# Mutating a nanobody at its interface with PqqD

A lone tryptophan sits on a β-strand of Coenzyme PQQ synthesis protein D (PqqD) from Streptomyces, beside a group of helices. That strand and those helices formed the target site for a designed nanobody of 124 residues.

The target sequence was: MNLELPGHVSVTHTDDGGVLLDESTGEYWEINQSGAAVLRMLLEGASEQEAAQALIADLRPGEISPEGAVADIRELLAQLRAAELVVTS

The starting nanobody was: QVQLVESGGGLVQAGGSLRLSCAASGFTSNSYTMAWFRRAPGKEREFVAAINWNGGNTYYTDSVKGRFTISRDHAKNTVSLQMNSLRPEDTAVYYCARYGVLGFGPAGEPLDYWGQGTRVTVSA

Modelled complex:
């Protein structure tokens, strides 16, 4: 997928995940380790399905289904778009 | 003000049933997961069951499959855990949690929320 950060958005990685800063508003956001890993994969061009497979591999068995992983990734993207922290081309 | 309040714990004989309830308040409706975790004496907190609030998909740890059922009531803003065929090994404090596996939100707000817990004791 063609996911990008707008030029005014930066990501700082932390031990517990990451921080997204909107430099135009001064607002900042937190993302957990799993969310940061998924975001990085999508920014690098991975599909939602590829990111979902990686997410399932990192979690305990039964913590999420394949269908649930894709749904959670789509919800994360919807939240990021609503906050104007990502764009798709 | 965000709150999760568990209820329905108690003492029950092995083979019996209990129904736990979790009332959520102070949340704006968003896509999220509601879950039950439990902590037995001297052990780490472990996952029990989860339900996606909007999609309704359910997940269970292997030791409770076929015995426990998680459900949601959108009108009452509650999540329930029906626990059947209880065993002494199910004795624990049960916690309701709201979280996203992919947690994201404004800085300064928690990415997950936990209730205070309700005690379940299953006697032999």
């Amino acid at each position: 997928m063609n996911l990008e950060l707008p030029g005014h958005v930066s990501v700082t990685h932390t031990d517990d995940g990451g921080v997204l800063l909107d430099e135009s508003t001064g607002e900042y956001w937190e993302i957990n380790q799993s969310g940061a890993a998924v975001l990085r994969m999508l920014l690098e061009g991975a599909s939602e399905q590829e990111a979902a497979q990686a997410l399932i591999a990192d979690l305990r068995p039964g913590e999420i289904s394949p269908e649930g992983a894709v749904a959670d990734i789509r919800e994360l993207l919807a939240q990021l778009r609503a906050a104007e922290l990502v764009v798709t081309s | 003000q965000v709150q999760l309040v568990e209820s329905g714990g108690g003492l029950v004989q092995a083979g019996g049933s209990l129904r736990l309830s979790c009332a959520a308040s102070g949340f704006t409706s968003n896509s999220y997961t509601m879950a039950w975790f439990r902590r037995a004496p001297g052990k780490e907190r472990e996952f029990v069951a989860a339900i996606n609030w909007n999609g309704g998909n359910t997940y269970y740890t292997d030791s409770v499959k076929g015995r426990f059922t998680i459900s949601r009531d959108h009108a009452k803003n509650t999540v329930s855990l029906q626990m059947n065929s209880l065993r002494p090994e199910d004795t624990a404090v049960y916690y309701c949690a709201r979280y996203g596996v992919l947690g994201f939100g404004p800085a300064g707000e928690p990415l997950d929320y936990w209730g205070q817990g309700t005690r379940v004791t299953v006697s032999a």

Every structure was predicted, and the effect of each mutation was inferred from the modelled interface rather than measured. Residues are numbered sequentially along each chain, without an antibody numbering scheme.

In the starting model, the binder's third complementarity-determining region (CDR3) ran along the target strand from Tyr28 to Asn32, passing Trp29 and setting its own Leu102 and Phe104 against the helices. CDR1 and CDR2 lay at the rim of the site. At each step a script mutated the best design so far, called the incumbent, which was replaced only by a variant predicted to bind better.

## Step 1: L102E

Grafting L102E onto the starting design loosened its predicted grip on the target. Leu102, in CDR3, had filled a pocket lined by target Ser34, Gly35, Val38, Leu55, Asp72, Ile73 and Leu76. With glutamate there, the binder could not be placed reliably. Burying a carboxylate in largely nonpolar surroundings, next to an aspartate, was probably too costly. The mutation was discarded.

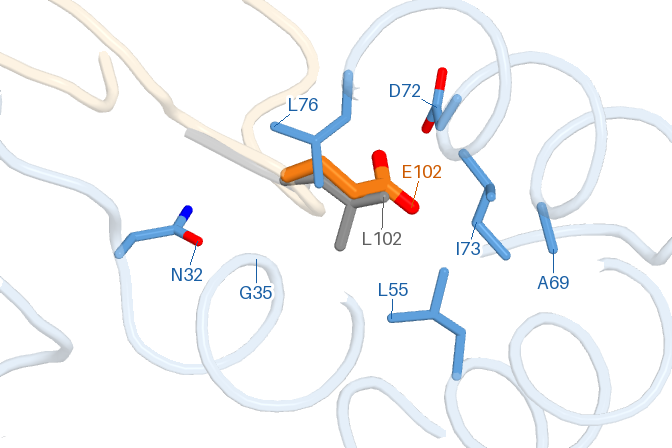
L102E, with the old side chain in gray, the new one in orange, and target residues including Leu55, Asp72, Ile73 and Leu76 in blue. These views use one predicted model apiece and draw its polar contacts as dashes; only those that persist from model to model count as bonds in the text.

## Step 2: L102H and G105N

The computed effect of L102H with G105N on binding was negative. In the binder's CDR3, Leu102 had occupied its pocket and Gly105 had hydrogen-bonded, backbone to backbone, with target Glu30. The variant gave no trustworthy pose. A polar imidazole may have suited the pocket poorly, but neither mutation could be blamed separately. The starting design remained the incumbent.

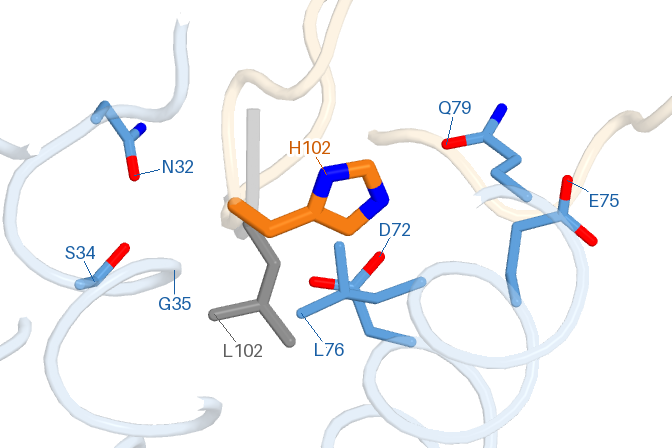
L102H among target residues including Asn32, Ser34, Gly35, Asp72 and Leu76.

## Step 3: G55E

G55E in the binder was expected to raise affinity for the target greatly. Gly55, in CDR2, had made no consistent contact. Glutamate reached across to form hydrogen bonds with the backbone of target Ser65 and Gly68 and with the Ser65 side chain.

These residues lie where a loop leads into a helix. Backbone amides at the start of a helix lack partners within it and welcome a carboxylate, which may explain the gain. Binder Ser31 lost its packing against target Glu75, as did binder Val101 against target Ile64, yet the variant became the incumbent.

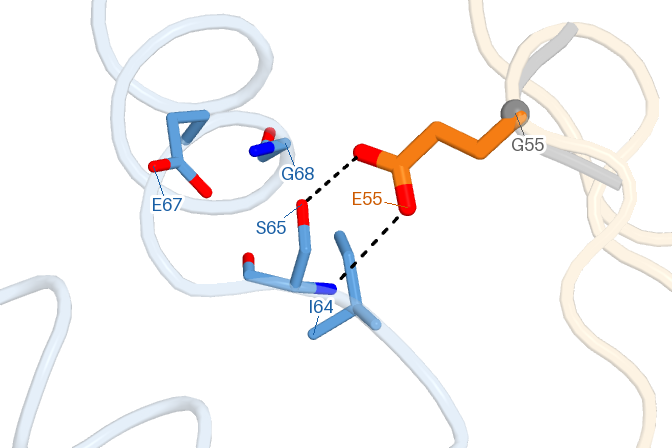
G55E beside target Ile64, Ser65, Glu67 and Gly68, with the old binder laid onto the new pose.

## Step 4: S31R

In the prediction, S31R seemed to help binding. In the incumbent, Ser31 of CDR1 had hydrogen-bonded to target Asp72. The longer arginine lay along target Ala71, Asp72 and Glu75, formed salt bridges with the acidic side chains, and donated a hydrogen bond to the Gly68 backbone. A positive charge apparently complemented this acidic helix face. S31R was carried forward with G55E.

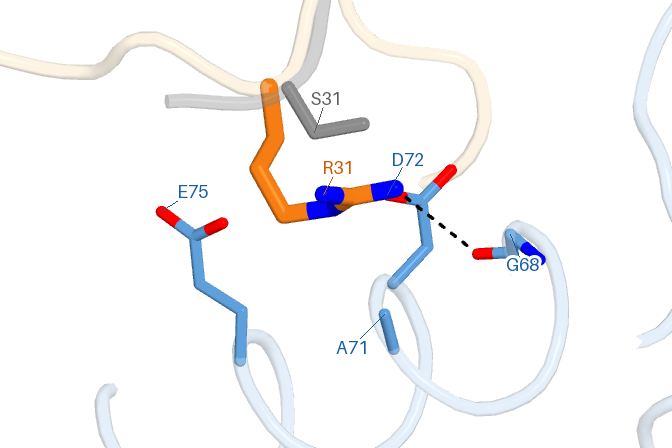
S31R with target Gly68, Ala71, Asp72 and Glu75.

## Step 5: G100K and G105S

Against the incumbent, the variant carrying G100K and G105S won on predicted affinity. Both CDR3 positions kept their backbone hydrogen bonds, position 100 to target Asn32 and position 105 to target Glu30. Lys100 added a salt bridge to target Glu75. That charge pair may have helped, and replacing glycines may also have steadied the loop, but the credit could not be divided. Both mutations joined the incumbent.

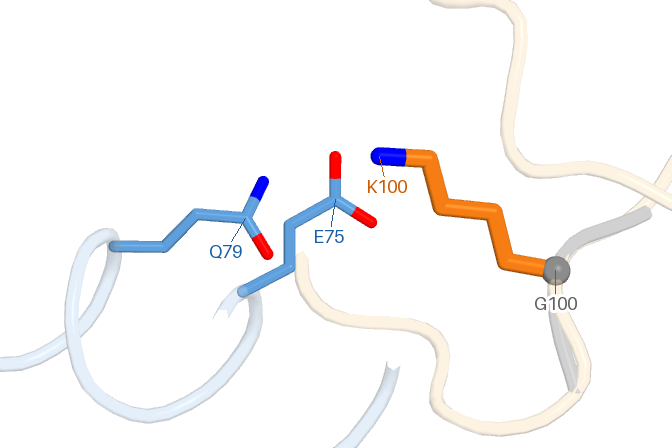
G100K with target Glu75 and Gln79.

## Step 6: N57S

The N57S variant showed essentially unchanged binding in the model. Asn57, in CDR2, had hydrogen-bonded to the backbone of target Gly62, whereas serine bonded to the backbone of neighboring Glu63. Trading similar polar contacts on the same target loop seemed an even exchange, and the incumbent kept Asn57.

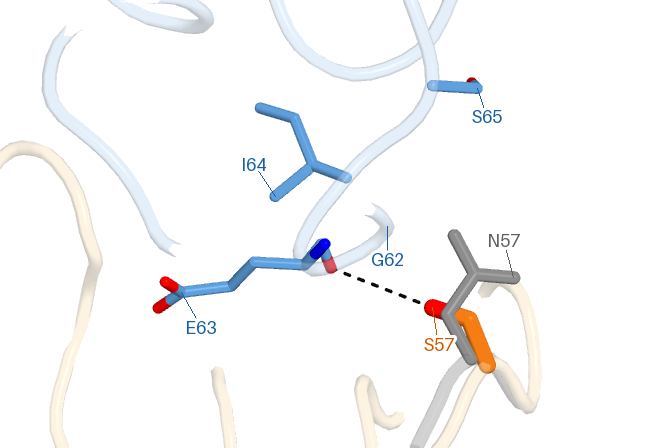
N57S beside target Gly62, Glu63, Ile64 and Ser65.

## Step 7: G103F

Adding G103F to the incumbent weakened its modelled hold on the target. Phenylalanine preserved the hydrogen bonds between this CDR3 backbone position and target Asn32, and its ring rested against target Glu30 and Asn32. Elsewhere, however, binder Ser29 lost its hydrogen bond to target Glu75, while binder Glu55 and Asn57 lost theirs to the backbone of target Ser65 and Gly62, respectively. The added bulk probably shifted the binder, gaining local contact at the expense of the other loops. Gly103 was retained.

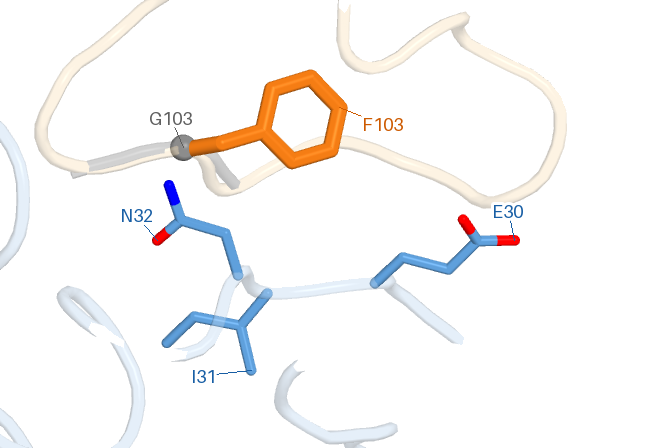
G103F with target Glu30, Ile31 and Asn32.

## Step 8: F104Q

F104Q had a negative effect on predicted binding. The ring of Phe104, in CDR3, had nestled among target Trp29, Ile31, Leu76, Gln79, Leu80 and Leu85, between strand and helix. Glutamine still touched Trp29, Leu76 and Gln79 and gained a hydrogen bond to Gln79, but no longer reached Ile31, Leu80 or Leu85. The new bond apparently could not repay the lost hydrophobic contact, and the mutation was dropped.

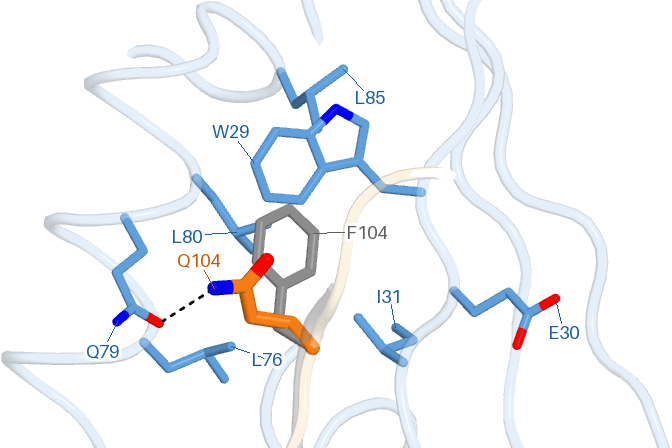
F104Q among target residues including Trp29, Ile31, Leu76, Gln79, Leu80 and Leu85.

## Step 9: E55N and S105N

Together, E55N and S105N were expected to lower affinity sharply. Binder Glu55 had tied CDR2 to target Ser65 and Gly68, and binder Ser105 had paired with the backbone of target Glu30. No dependable arrangement emerged for the variant, so its contacts could not be read. Losing the carboxylate was a plausible cause, given step 3, although Asn105 may have contributed. Neither mutation was kept.

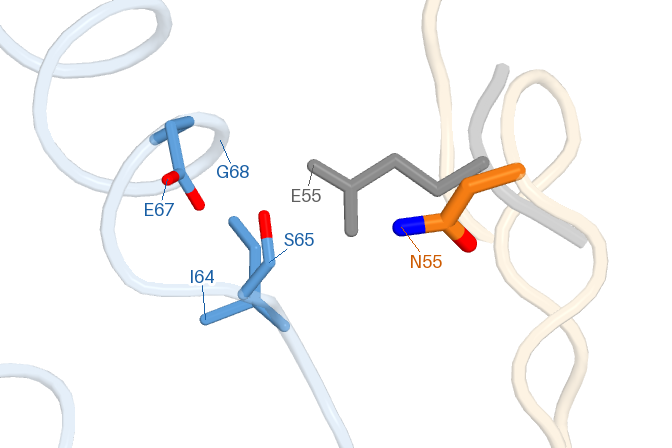
E55N near target Ile64, Ser65, Glu67 and Gly68, with the variant laid onto the earlier design's pose.

## Step 10: N52D and S105R

As modelled, N52D with S105R seemed to hurt binding severely. Binder Asn52, in CDR2, had only grazed target Glu63 and Ile64, and aspartate brushed Glu63 alone. Binder Arg105 kept the backbone bond to target Glu30 and added packing and a salt bridge with it.

Meanwhile, binder Glu55 and Asn57 lost their bonds to the backbone of target Ser65 and Gly62, and binder Tyr59 parted from target Arg60. Repulsion between Asp52 and Glu63, or a shift caused by the bulky arginine, could have unsettled CDR2. The incumbent stood.

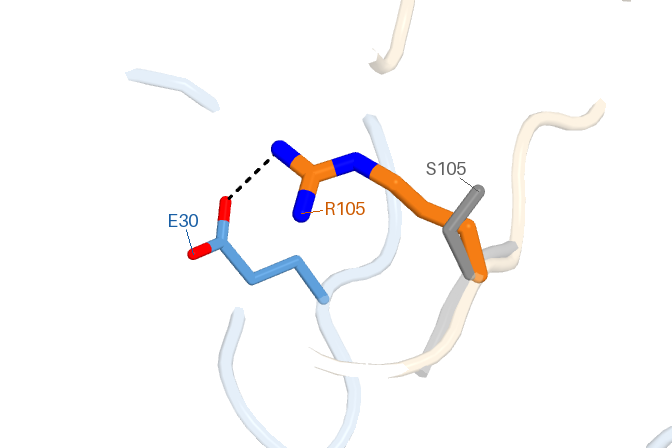
S105R with target Glu30.

## Step 11: F104K

Against the incumbent, the F104K variant lost heavily on computed affinity. Lysine left the hydrophobic hollow that Phe104 had filled, lying instead against target Trp29 and Glu27 and forming a salt bridge with the latter. Binder Asn57 also lost its bond to target Gly62, and binder Leu102 its contact with target Gly35. The charged side chain presumably resisted burial, giving up even more of the hollow than glutamine had. F104K was rejected.

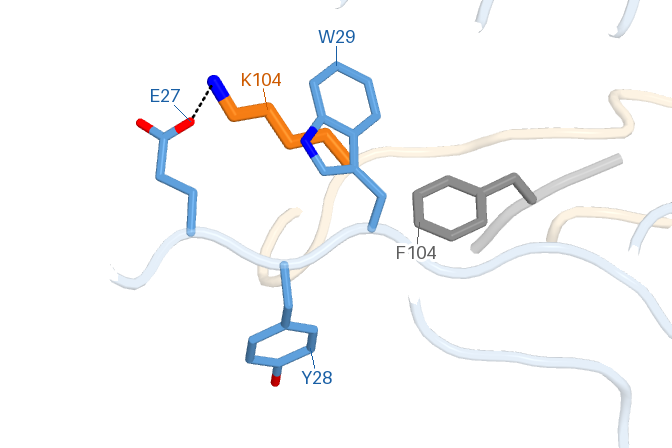
F104K with target Glu27, Tyr28 and Trp29, the old binder laid onto the new pose.

## Step 12: R31E

The R31E variant showed poorer predicted binding. Binder Arg31 had formed a salt bridge with target Asp72, bonded to the Gly68 backbone and leaned on Ala71 and Glu75. Glutamate still touched Glu75 but brought a like charge close to Asp72. The CDR2 bonds to the backbone of target Ser65 and Gly62 also disappeared. Together with step 4, this suggested that the helix face preferred a positive partner. Arg31 stayed.

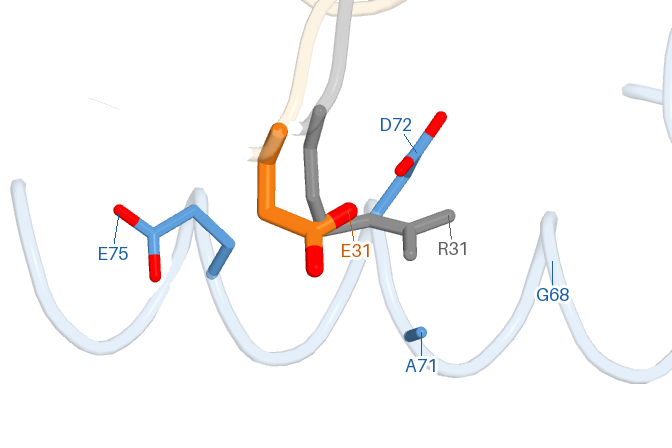
R31E with target Gly68, Ala71, Asp72 and Glu75.

## Step 13: P106E

Grafting P106E onto the incumbent greatly loosened its predicted grip. Pro106, in CDR3, had rested against target Trp29, and without it the model found no convincing placement for the binder. Proline both restricts the backbone and sits well on aromatic rings. A flexible, charged glutamate probably did neither job, although no new contacts were available to check this. The mutation was set aside.

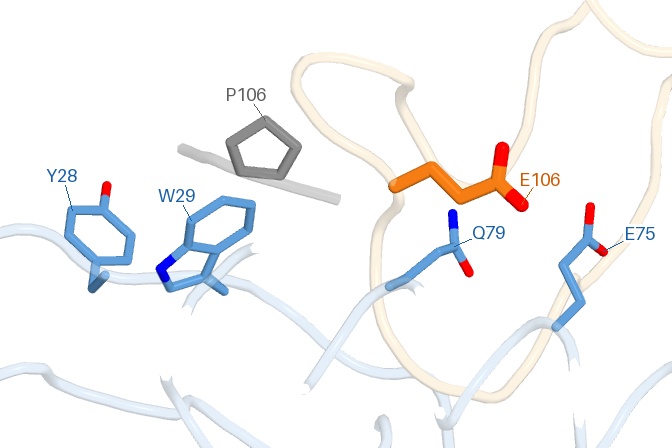
P106E near target Tyr28, Trp29, Glu75 and Gln79, with the variant laid onto the earlier design's pose.

## Step 14: V101H

The modelled effect of V101H on binding was about neutral. Val101, in CDR3, had touched target Leu55 and Leu59 while its backbone bonded to target Asn32. Histidine kept that bond and the Leu59 contact, exchanged Leu55 for Ile64, and hydrogen-bonded to target Glu63. The position seemed open enough for a larger, polar residue to find compensating partners. The incumbent was unchanged.

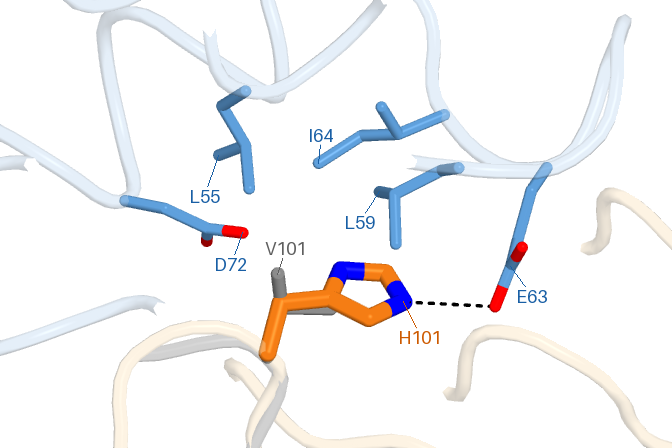
V101H with target Leu55, Leu59, Glu63, Ile64 and Asp72.

## Step 15: L102P

L102P in the binder was expected to lower affinity. Of the target pocket that leucine had filled, proline reached only Asp72 and Leu76, and neighboring binder Val101 lost its backbone hydrogen bond to target Asn32. Nonpolar character alone thus seemed insufficient: proline was probably too short for the pocket and may have bent the loop. Leu102 was kept.

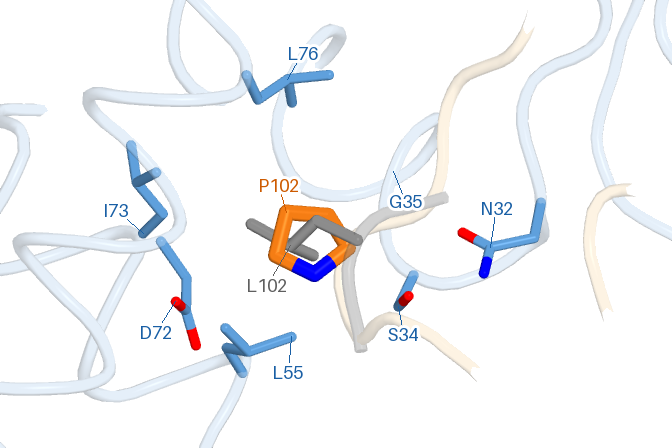
L102P among target residues including Asn32, Gly35, Leu55, Asp72, Ile73 and Leu76.

## Step 16: F104L

F104L seemed hardly to matter for predicted binding. Leucine preserved the phenylalanine's contacts with target Trp29, Ile31, Leu76, Gln79 and Leu80, missing only Leu85. Set beside the glutamine and lysine variants, this implied that the hollow needed hydrophobic bulk more than an aromatic ring. With no clear gain, Phe104 remained.

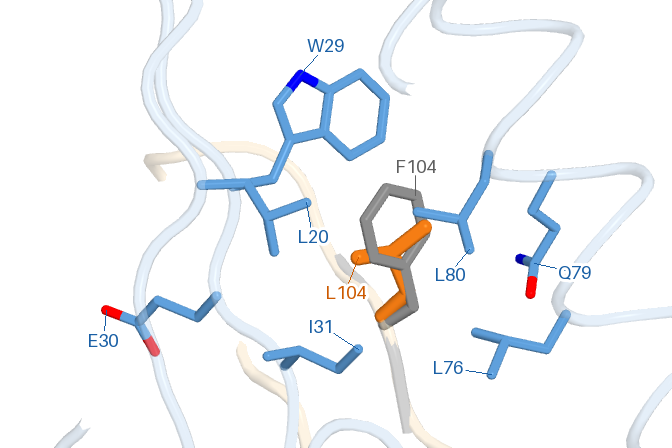
F104L among target residues including Trp29, Ile31, Leu76, Gln79 and Leu80.

## Step 17: V101K

Against the incumbent, the V101K variant roughly tied on predicted affinity. Lysine kept valine's backbone bond to target Asn32 and its contact with Leu59. It gave up Leu55, lay along Glu63 and Ile64, and formed a salt bridge with Glu63. Binder Asn52 also gained a hydrogen bond to the backbone of target Glu63. As with histidine, the new contacts apparently did no more than offset what was lost, and V101K was not adopted.

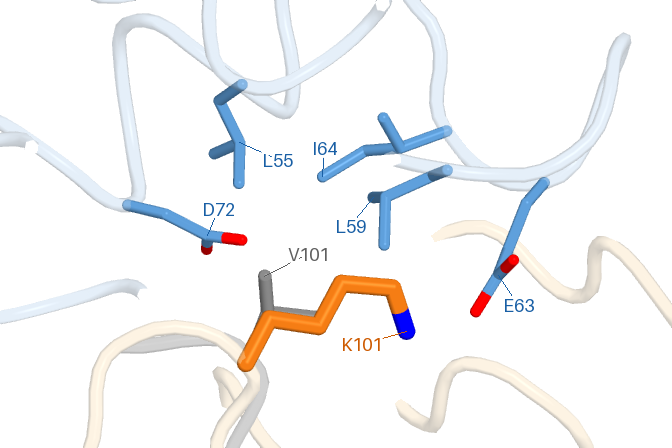
V101K with target Leu55, Leu59, Glu63, Ile64 and Asp72.

## The design with S31R, G55E, G100K and G105S

The best design overall was the incumbent established in step 5. It was predicted to bind far better than the starting nanobody, and its interface was modelled with confidence.

Its sequence was: QVQLVESGGGLVQAGGSLRLSCAASGFTSNRYTMAWFRRAPGKEREFVAAINWNEGNTYYTDSVKGRFTISRDHAKNTVSLQMNSLRPEDTAVYYCARYKVLGFSPAGEPLDYWGQGTRVTVSA

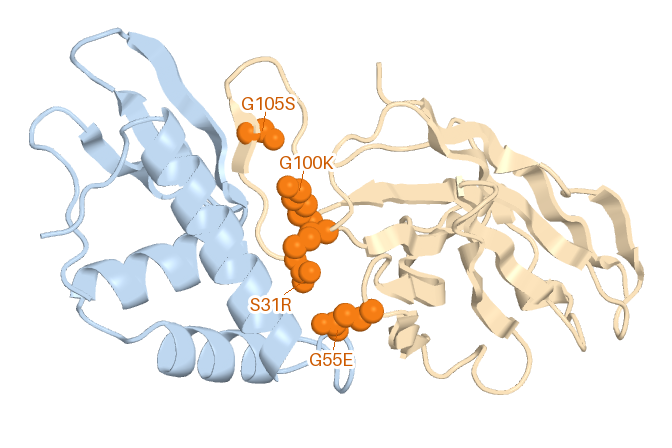
The whole final complex, with the target in pale blue, the binder in pale orange, and side chains that differ from the start as orange spheres.

## What PqqD wanted from a binder

The predictions favored a CDR3 whose backbone paired with target Tyr28, Glu30 and Asn32 while its side chains filled the adjoining hydrophobic pockets. In the binder, that meant leucine at 102, phenylalanine or leucine at 104, glycine between them at 103, and proline at 106 against target Trp29.

Around this core, they favored well-placed charges. Glutamate at binder position 55, facing target Ser65 and Gly68, gave the largest predicted gain, and arginine at 31 suited target Asp72 and Glu75. Binder Lys100 and Ser105 helped as a pair. Positions 57 and 101 tolerated the substitutions tried without benefiting from them.

The predictions disfavored polar or charged residues in the pockets, proline at 102, a bulky ring at 103, and glutamate at 31 or 106, as well as the pairs E55N with S105N and N52D with S105R. A new hydrogen bond or salt bridge did not improve predicted binding when it came at the cost of the hydrophobic core or of the CDR2 contacts near target Ser65.